User: The target is NifB, a bacterial FeMo cofactor biosynthesis protein.

Target sequence: MKVAFATQDLRRVDAHFGWAKNIAIYDVAPSGHVFLKAVEFEGDLKEDGDDDKLAPKIEAIKDCAILYVAAIGGAGAARVVANNIHPIKVNKPENILALLEKLERVLKGTPPPWLRKALAKDQRRTFEFDE

Starting nanobody, numbered sequentially along the chain: QVQLQESGGGLVQAGGSLRLSCAASGSFSSIYQMGWYRQAPGKQRELLASIYNGKYTSYADSVKDRFTISRDNAKNTVYLQINSLKPEDTAVYYCNSAVKLRSGTYDGYWGQGTQVTVSS

Predicted complex (target, then binder):
Amino acid sequence: MKVAFATQDLRRVDAHFGWAKNIAIYDVAPSGHVFLKAVEFEGDLKEDGDDDKLAPKIEAIKDCAILYVAAIGGAGAARVVANNIHPIKVNKPENILALLEKLERVLKGTPPPWLRKALAKDQRRTFEFDE
Amino acid sequence: QVQLQESGGGLVQAGGSLRLSCAASGSFSSIYQMGWYRQAPGKQRELLASIYNGKYTSYADSVKDRFTISRDNAKNTVYLQINSLKPEDTAVYYCNSAVKLRSGTYDGYWGQGTQVTVSS
């Protein structure tokens, strides 16, 4: 599954979604992770009267199942969820590699319901809706 | 535009060692990450080790004590030292790298792989 990270330095989840300089994207499986890409965003930090400053970030992550952020506003969160992306807010800066390793361990075991739903996003039909 | 060339594979006895190399060449502005993967017949490709910004390393638990990743920044070359080899280490070993060509995007590139065969 594809997982996105809002990051200033490509190493930690330390950015508000709206002002993140970078979004790093990895593919994650029980067998490990693969770096897919990192997209850099400039000029997003401000006040230009642009009417949709989040659209480029939403487009960059539209095929991701999970988004890790340090913070996200209500409008941003609603758009992320509307694209079937599960946002996760970290309480303090976390290493992206540490989060990837945690996800790998969870995927080797029994994933929680929210993660099973995120895994179903990309492909298989949702063979269940709630079980 | 970017090519990754693996070398150093081959046939080796159990208990032996190999040093794999992967050189990045072509037209690019920077390399964020280089890493090593392997795929045995009938198995999924697995991550072994990565090095980020030429400094920060990560290892799969299964190889942490036997494998060492390193990088020569001047040559844009990453190495994987693989020690105490076992028959189950037999696989094709792949290099992967996150490379920024020109604009604000890093993309992933793969080499063609190098075969490692460990005889018992």

Expert: Every structure and effect on binding described here comes from computation rather than experiment.

User: Give a verdict on the first step, Y32K in the nanobody: is predicted binding tighter, looser or the same?

Expert: Looser. Y32, in CDR1, hydrogen-bonds to the backbone of target L10 and rests against target L10 and F35. With lysine, the model finds no reliable binding arrangement. A flexible, charged chain is probably a poor replacement for a ring on this hydrophobic patch.

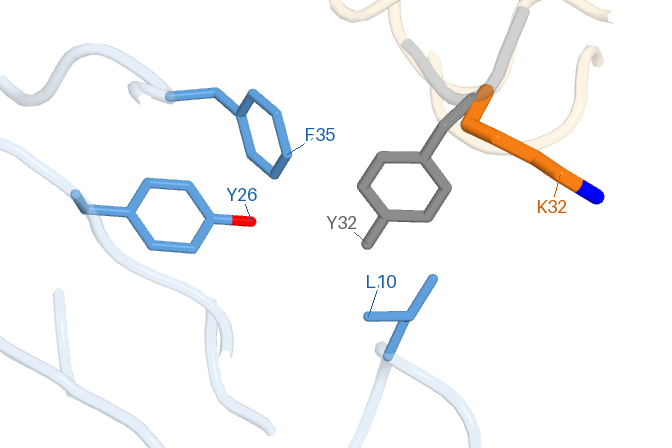
Y32K overlaid on the parent's pose near target L10, Y26 and F35, with the old side chain gray, the new one orange and target residues blue. Only one of the repeated predictions is pictured each time, with dashes for its possible hydrogen bonds; the text follows the consensus of the predictions, so the two can differ.

User: True or false: Y56A+G104P+Y106W strengthens predicted binding.

Expert: False; it is essentially unchanged, so the parent sequence stays. In CDR2, A56 gives up most of the tyrosine's contact with target R11. In CDR3, P104 keeps the backbone hydrogen bond to target E40, and W106 preserves the contacts with target L10, F35 and A38. Binder T105 newly touches target V39, so gains and losses may cancel.

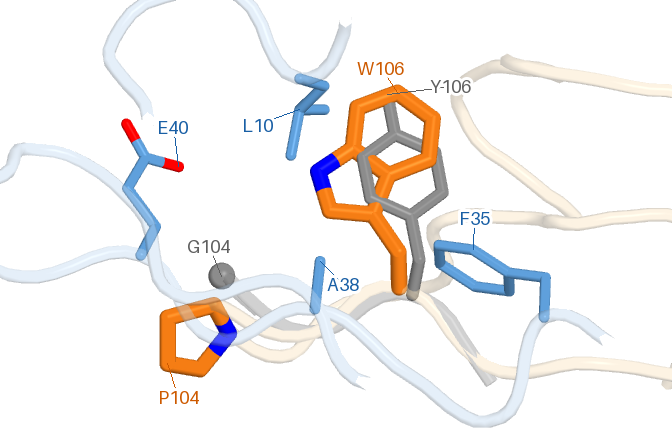
Y106W and G104P beside target L10, F35, A38 and E40.

User: Which direction does the predicted affinity move with S58H?

Expert: Sharply upward. S58, in CDR2, only grazes target L97 and E101. Histidine lies against target H33 and E101 and hydrogen-bonds to the glutamate. Its polar ring seems to fill space that serine cannot reach while giving the acid a partner. S58H enters the parent sequence.

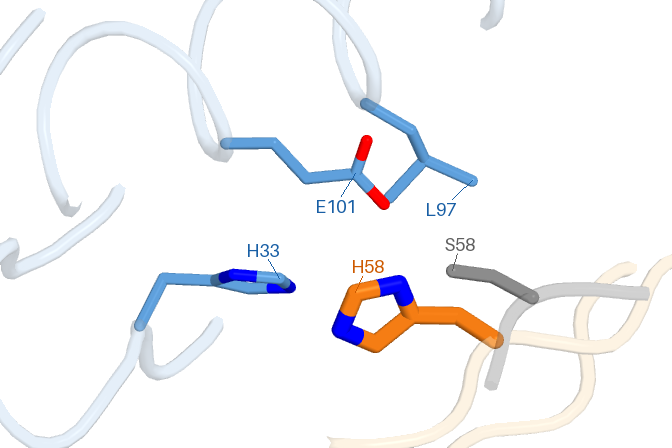
S58H with target H33, L97 and E101.

User: What is the computed verdict on N53F: tighter, looser or the same?

Expert: Tighter. N53, in CDR2, has no lasting contact, whereas phenylalanine settles against target L10 and R11, plausibly covering the leucine and the arginine's hydrocarbon stem. Binder Y32 also gains a hydrogen bond to target Y26, although binder K100 and G104 lose their links to target E40. N53F is carried forward.

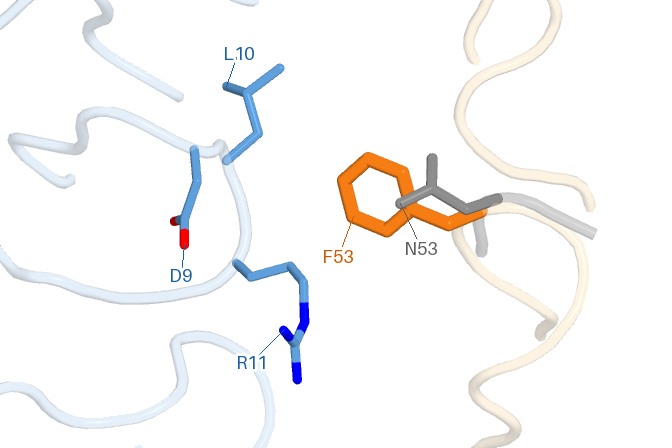
N53F next to target D9, L10 and R11.

User: True or false: H58K+T105D+D107E improves binding in the model.

Expert: False; it weakens, and the parent sequence stands. K58 forms a salt bridge with target E101 but loses target H33. In CDR3, D105 hydrogen-bonds to the backbone of target E40, while E107 stays as peripheral as the aspartate. Binder R45 gains contact with target F129, but binder Y32, F53 and Y56 lose contacts with target Y26, L10 and R11, respectively. No single substitution can be blamed.

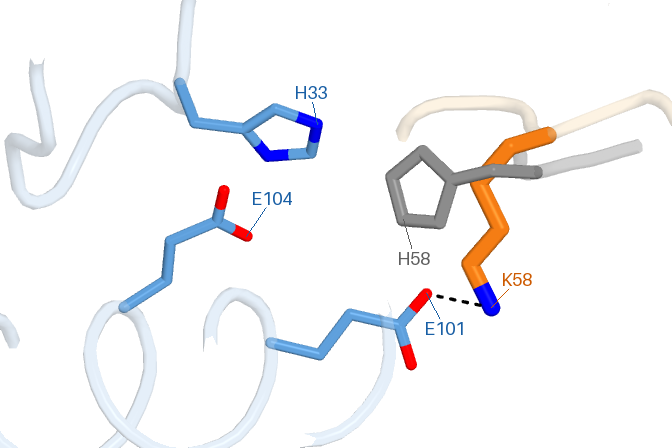
H58K near target H33, E101 and E104.

User: Where does the expected affinity go with Y52F+Y106W?

Expert: Steeply downward, so neither is kept. F52, in CDR2, still touches target L97 but lacks the hydroxyl that bonds to target H33. W106 holds on to target L10 and A38 but loses F35. Binder K100 regains its salt bridge with target E40, apparently too little to compensate.

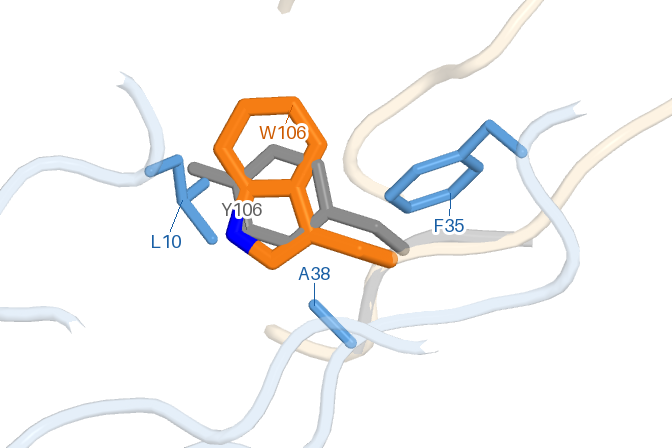
Y106W alongside target L10, F35 and A38.

User: And D107Y: tighter, looser or the same in the prediction?

Expert: Looser, and it is set aside. D107 only brushes target F35, L36 and K37, while tyrosine leans against K37. That added contact does not explain the decline. Losing a negative charge near the lysine might contribute.

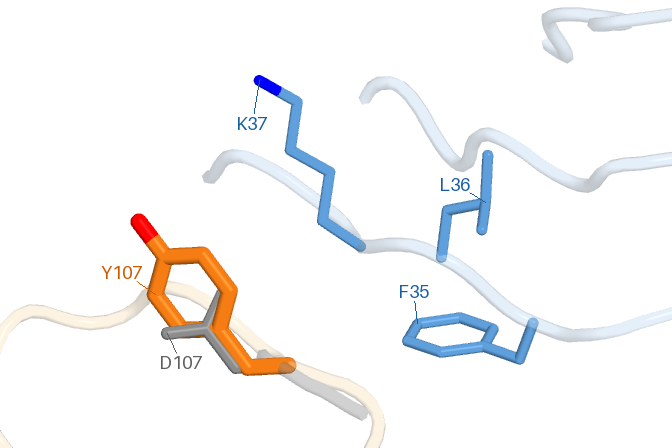
D107Y by target F35, L36 and K37.

User: True or false: Y52F alone strengthens modelled binding.

Expert: False; binding gets weaker, and Y52 stays. The ring still meets target L97, but the hydrogen bond to target H33 disappears, and binder F53 slips off target L10. The salt bridge from binder K100 to target E40 returns. Only a hydroxyl is removed, so that group appears to matter. The drop is smaller than with Y52F+Y106W, suggesting that tryptophan adds a cost in that pairing.

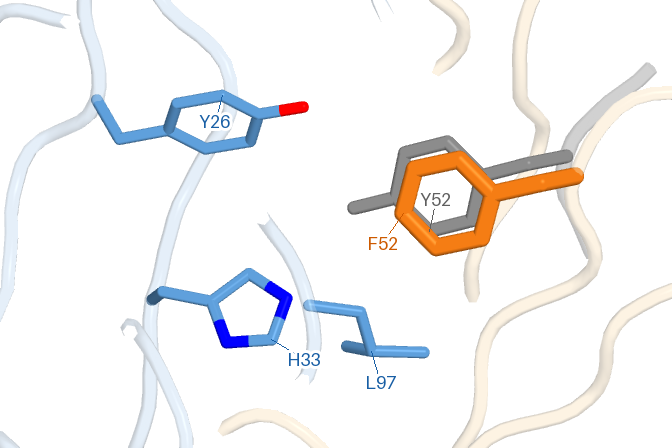
Y52F among target Y26, H33 and L97.

User: Which way does F53N+H58K+A98G move the computed affinity?

Expert: Nowhere; it stays about level, and the parent sequence is retained. N53 gives up target L10 and R11, and K58 trades the histidine's contacts for a salt bridge with target E101. In CDR3, G98 largely withdraws from target F35, which binder Q33 now touches. Binder Y52 loses its bond to target H33, and binder Y56 leaves target R11. The contacts do not explain why so many losses cost so little.

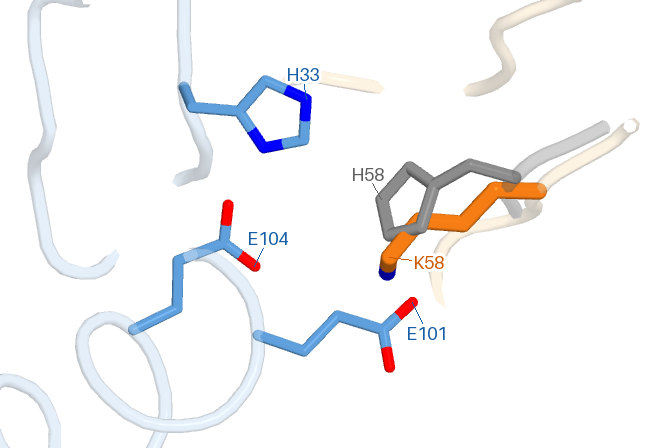
H58K with target H33, E101 and E104.

User: Give a predicted verdict on K100R: tighter, looser or the same?

Expert: The same. K100, in CDR3, has no persistent contact in this parent sequence, and arginine only skims target E40. The charge is conserved and no firm interaction forms, so lysine stays.

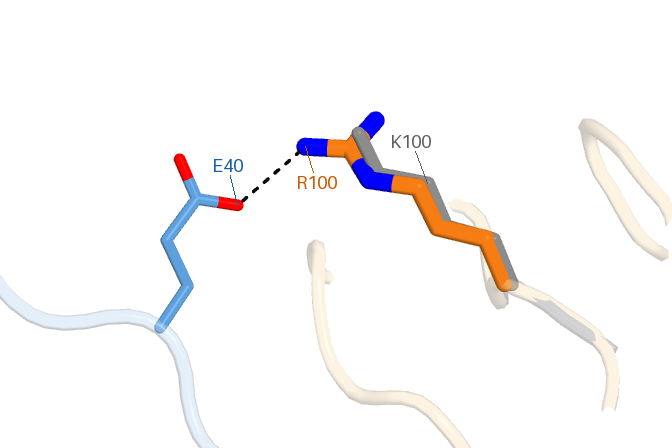
K100R near target E40.

User: True or false: A98S is expected to strengthen binding.

Expert: False; predicted binding weakens, and alanine stays. Both residues touch target F35, so the contacts give no clear reason. A hydroxyl may be costly to bury beside that nonpolar ring.

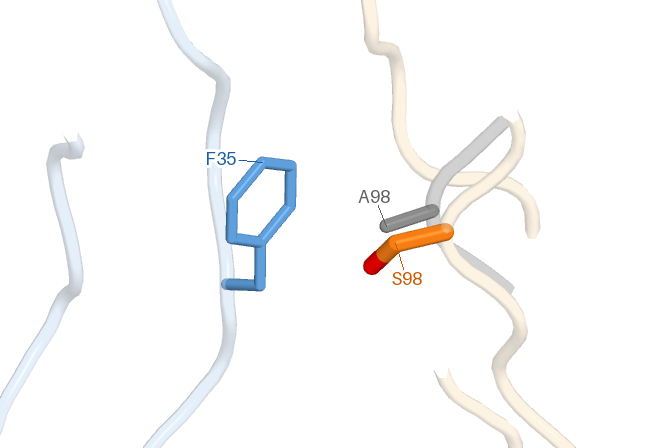
A98S beside target F35.

User: In which direction does Y56W+N96Y+Y106L shift the predicted affinity?

Expert: Downward, leaving the parent sequence as it is. W56 keeps the contact with target R11. At the base of CDR3, Y96 improves on the asparagine's glancing contacts, touching target V34 and hydrogen-bonding to the backbone of target F35. However, L106 loses target L10 and the backbone bond to target A38, and binder G108 loses its backbone bond to target L36. Loosened pairing with this strand may outweigh the gains.

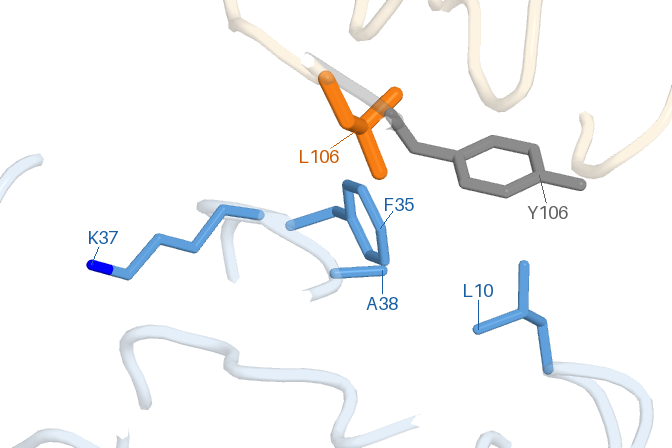
Y106L with target L10, F35, K37 and A38.

User: What does the model say of A98G+Y106W+D107Y: tighter, looser or the same?

Expert: Tighter, and all three join the parent sequence. G98 recedes from target F35 as binder Q33 comes into contact with it. W106 retains target L10, F35 and A38, including the backbone bond, and Y107 lies along target K37. Since D107Y alone is unfavorable, context seems to matter. Glycine may make room for the larger rings, but no variant isolates that effect.

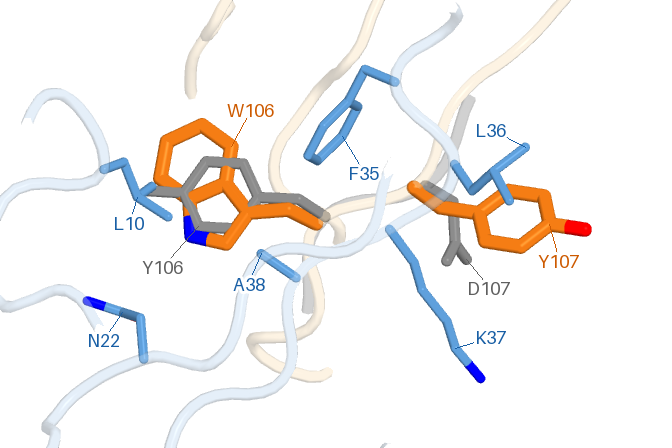
Y106W and D107Y near target L10, N22, F35, L36, K37 and A38.

User: True or false: Y52S+Y56P+G108V strengthens computed binding.

Expert: False; it gets much weaker, with no dependable placement on the target, and the step is dropped. In this parent sequence, Y52 touches target L97 and hydrogen-bonds to target Y26, Y56 meets target R11, and G108 pairs with the backbone of target L36. Removing the rings, constraining CDR2 with proline or crowding the strand with valine could each be responsible.

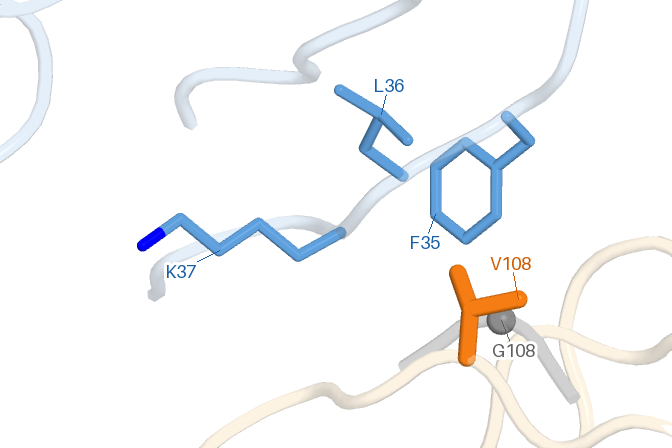
G108V beside target F35, L36 and K37.

User: Where does the modelled affinity go with Y32P+Y56H?

Expert: Far downward, with no convincing complex, so both tyrosines stay. Proline cannot reproduce Y32's hydrogen bonds to target L10 and Y26 or its ring contact with target F35. Histidine offers target R11 a smaller ring. The result echoes Y32K, though H56 may share the blame.

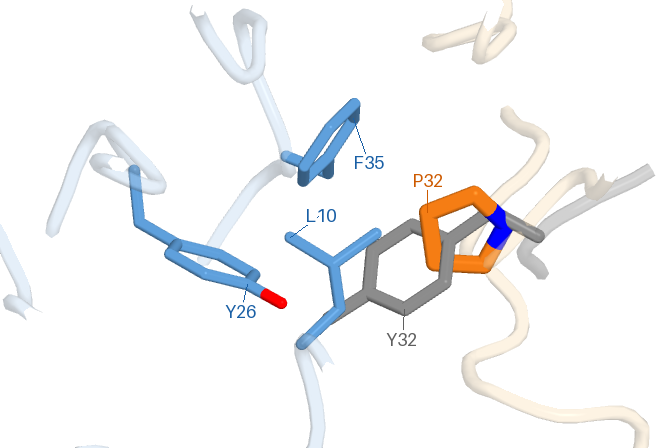
Y32P near target L10, Y26 and F35.

User: Is Y52I+G98L predicted to bind tighter, looser or the same?

Expert: Much looser, and neither is adopted. The model cannot settle on a bound position. Isoleucine lacks the hydroxyl that Y52 offers target Y26, while leucine may crowd the space by target F35 that glycine leaves open. Their separate effects are unknown.

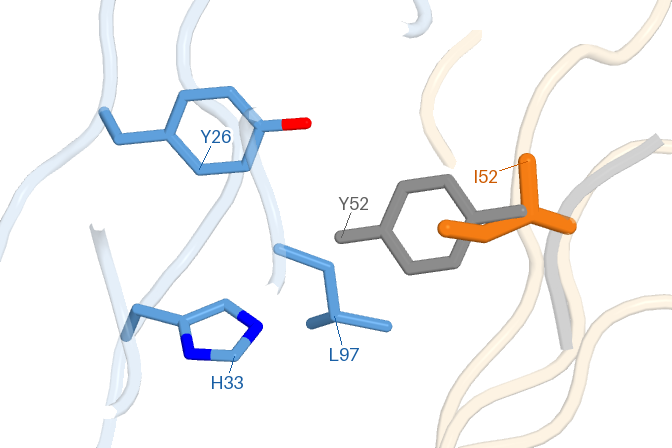
Y52I overlaid on the parent's pose, with target Y26, H33 and L97.

User: True or false: K100R+T105N strengthens predicted binding.

Expert: True, it improves, and both are kept. K100 forms a salt bridge with target E40 in this parent sequence, and arginine preserves it. T105 only grazes target A38, whereas asparagine touches target V39 and hydrogen-bonds with E40, including its backbone. Binder W106 now also contacts and hydrogen-bonds to E40. K100R alone is neutral in an earlier parent, which hints at a role for N105 without proving it.

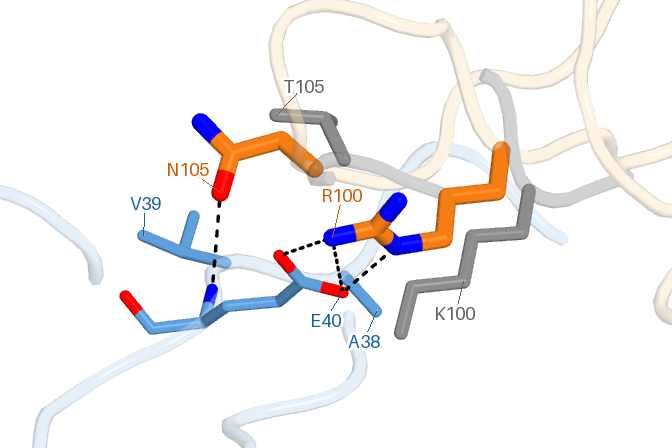
T105N and K100R with target A38, V39 and E40.

User: Which design comes out best overall?

Expert: The one carrying N53F+S58H+A98G+K100R+T105N+Y106W+D107Y. It has a confidently modelled interface and is predicted to bind far better than the start.

Final sequence: QVQLQESGGGLVQAGGSLRLSCAASGSFSSIYQMGWYRQAPGKQRELLASIYFGKYTHYADSVKDRFTISRDNAKNTVYLQINSLKPEDTAVYYCNSGVRLRSGNWYGYWGQGTQVTVSS

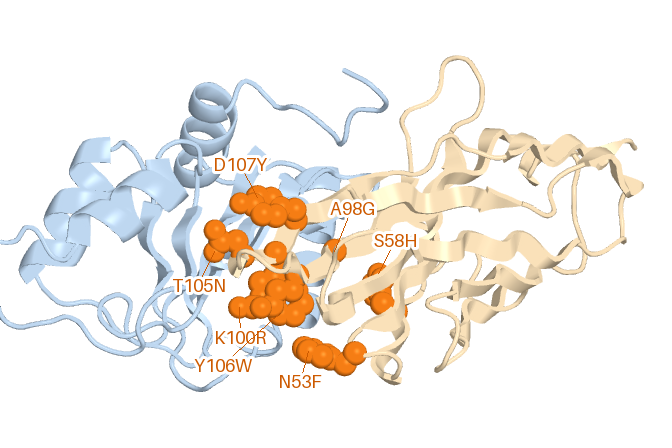
The final complex, with the target pale blue, the binder pale orange and side chains that differ from the start as orange spheres.

User: What does this target want from a binder?

Expert: The predictions favor aromatic coverage of target L10, R11 and F35, supplied by binder Y32, F53, Y56 and a large ring at 106. They also favor rings that can hydrogen-bond: tyrosine at binder 32 and 52, near target Y26, and histidine at 58, against target H33 and E101, which gives the largest single gain.

Along the target's strand, they favor intact backbone pairing from binder 106 and G108 to target A38 and L36, with framework Y37, L47 and W110 holding target S31 to V34. Target E40 suits a positive residue at binder 100 with asparagine at 105. G98, W106 and Y107 are favored as a set.

The predictions argue against replacing Y32, removing the hydroxyl of Y52 or putting serine at 98. Bulk at 98 or 108 and leucine at 106 are also suspect, though they appear only in combinations.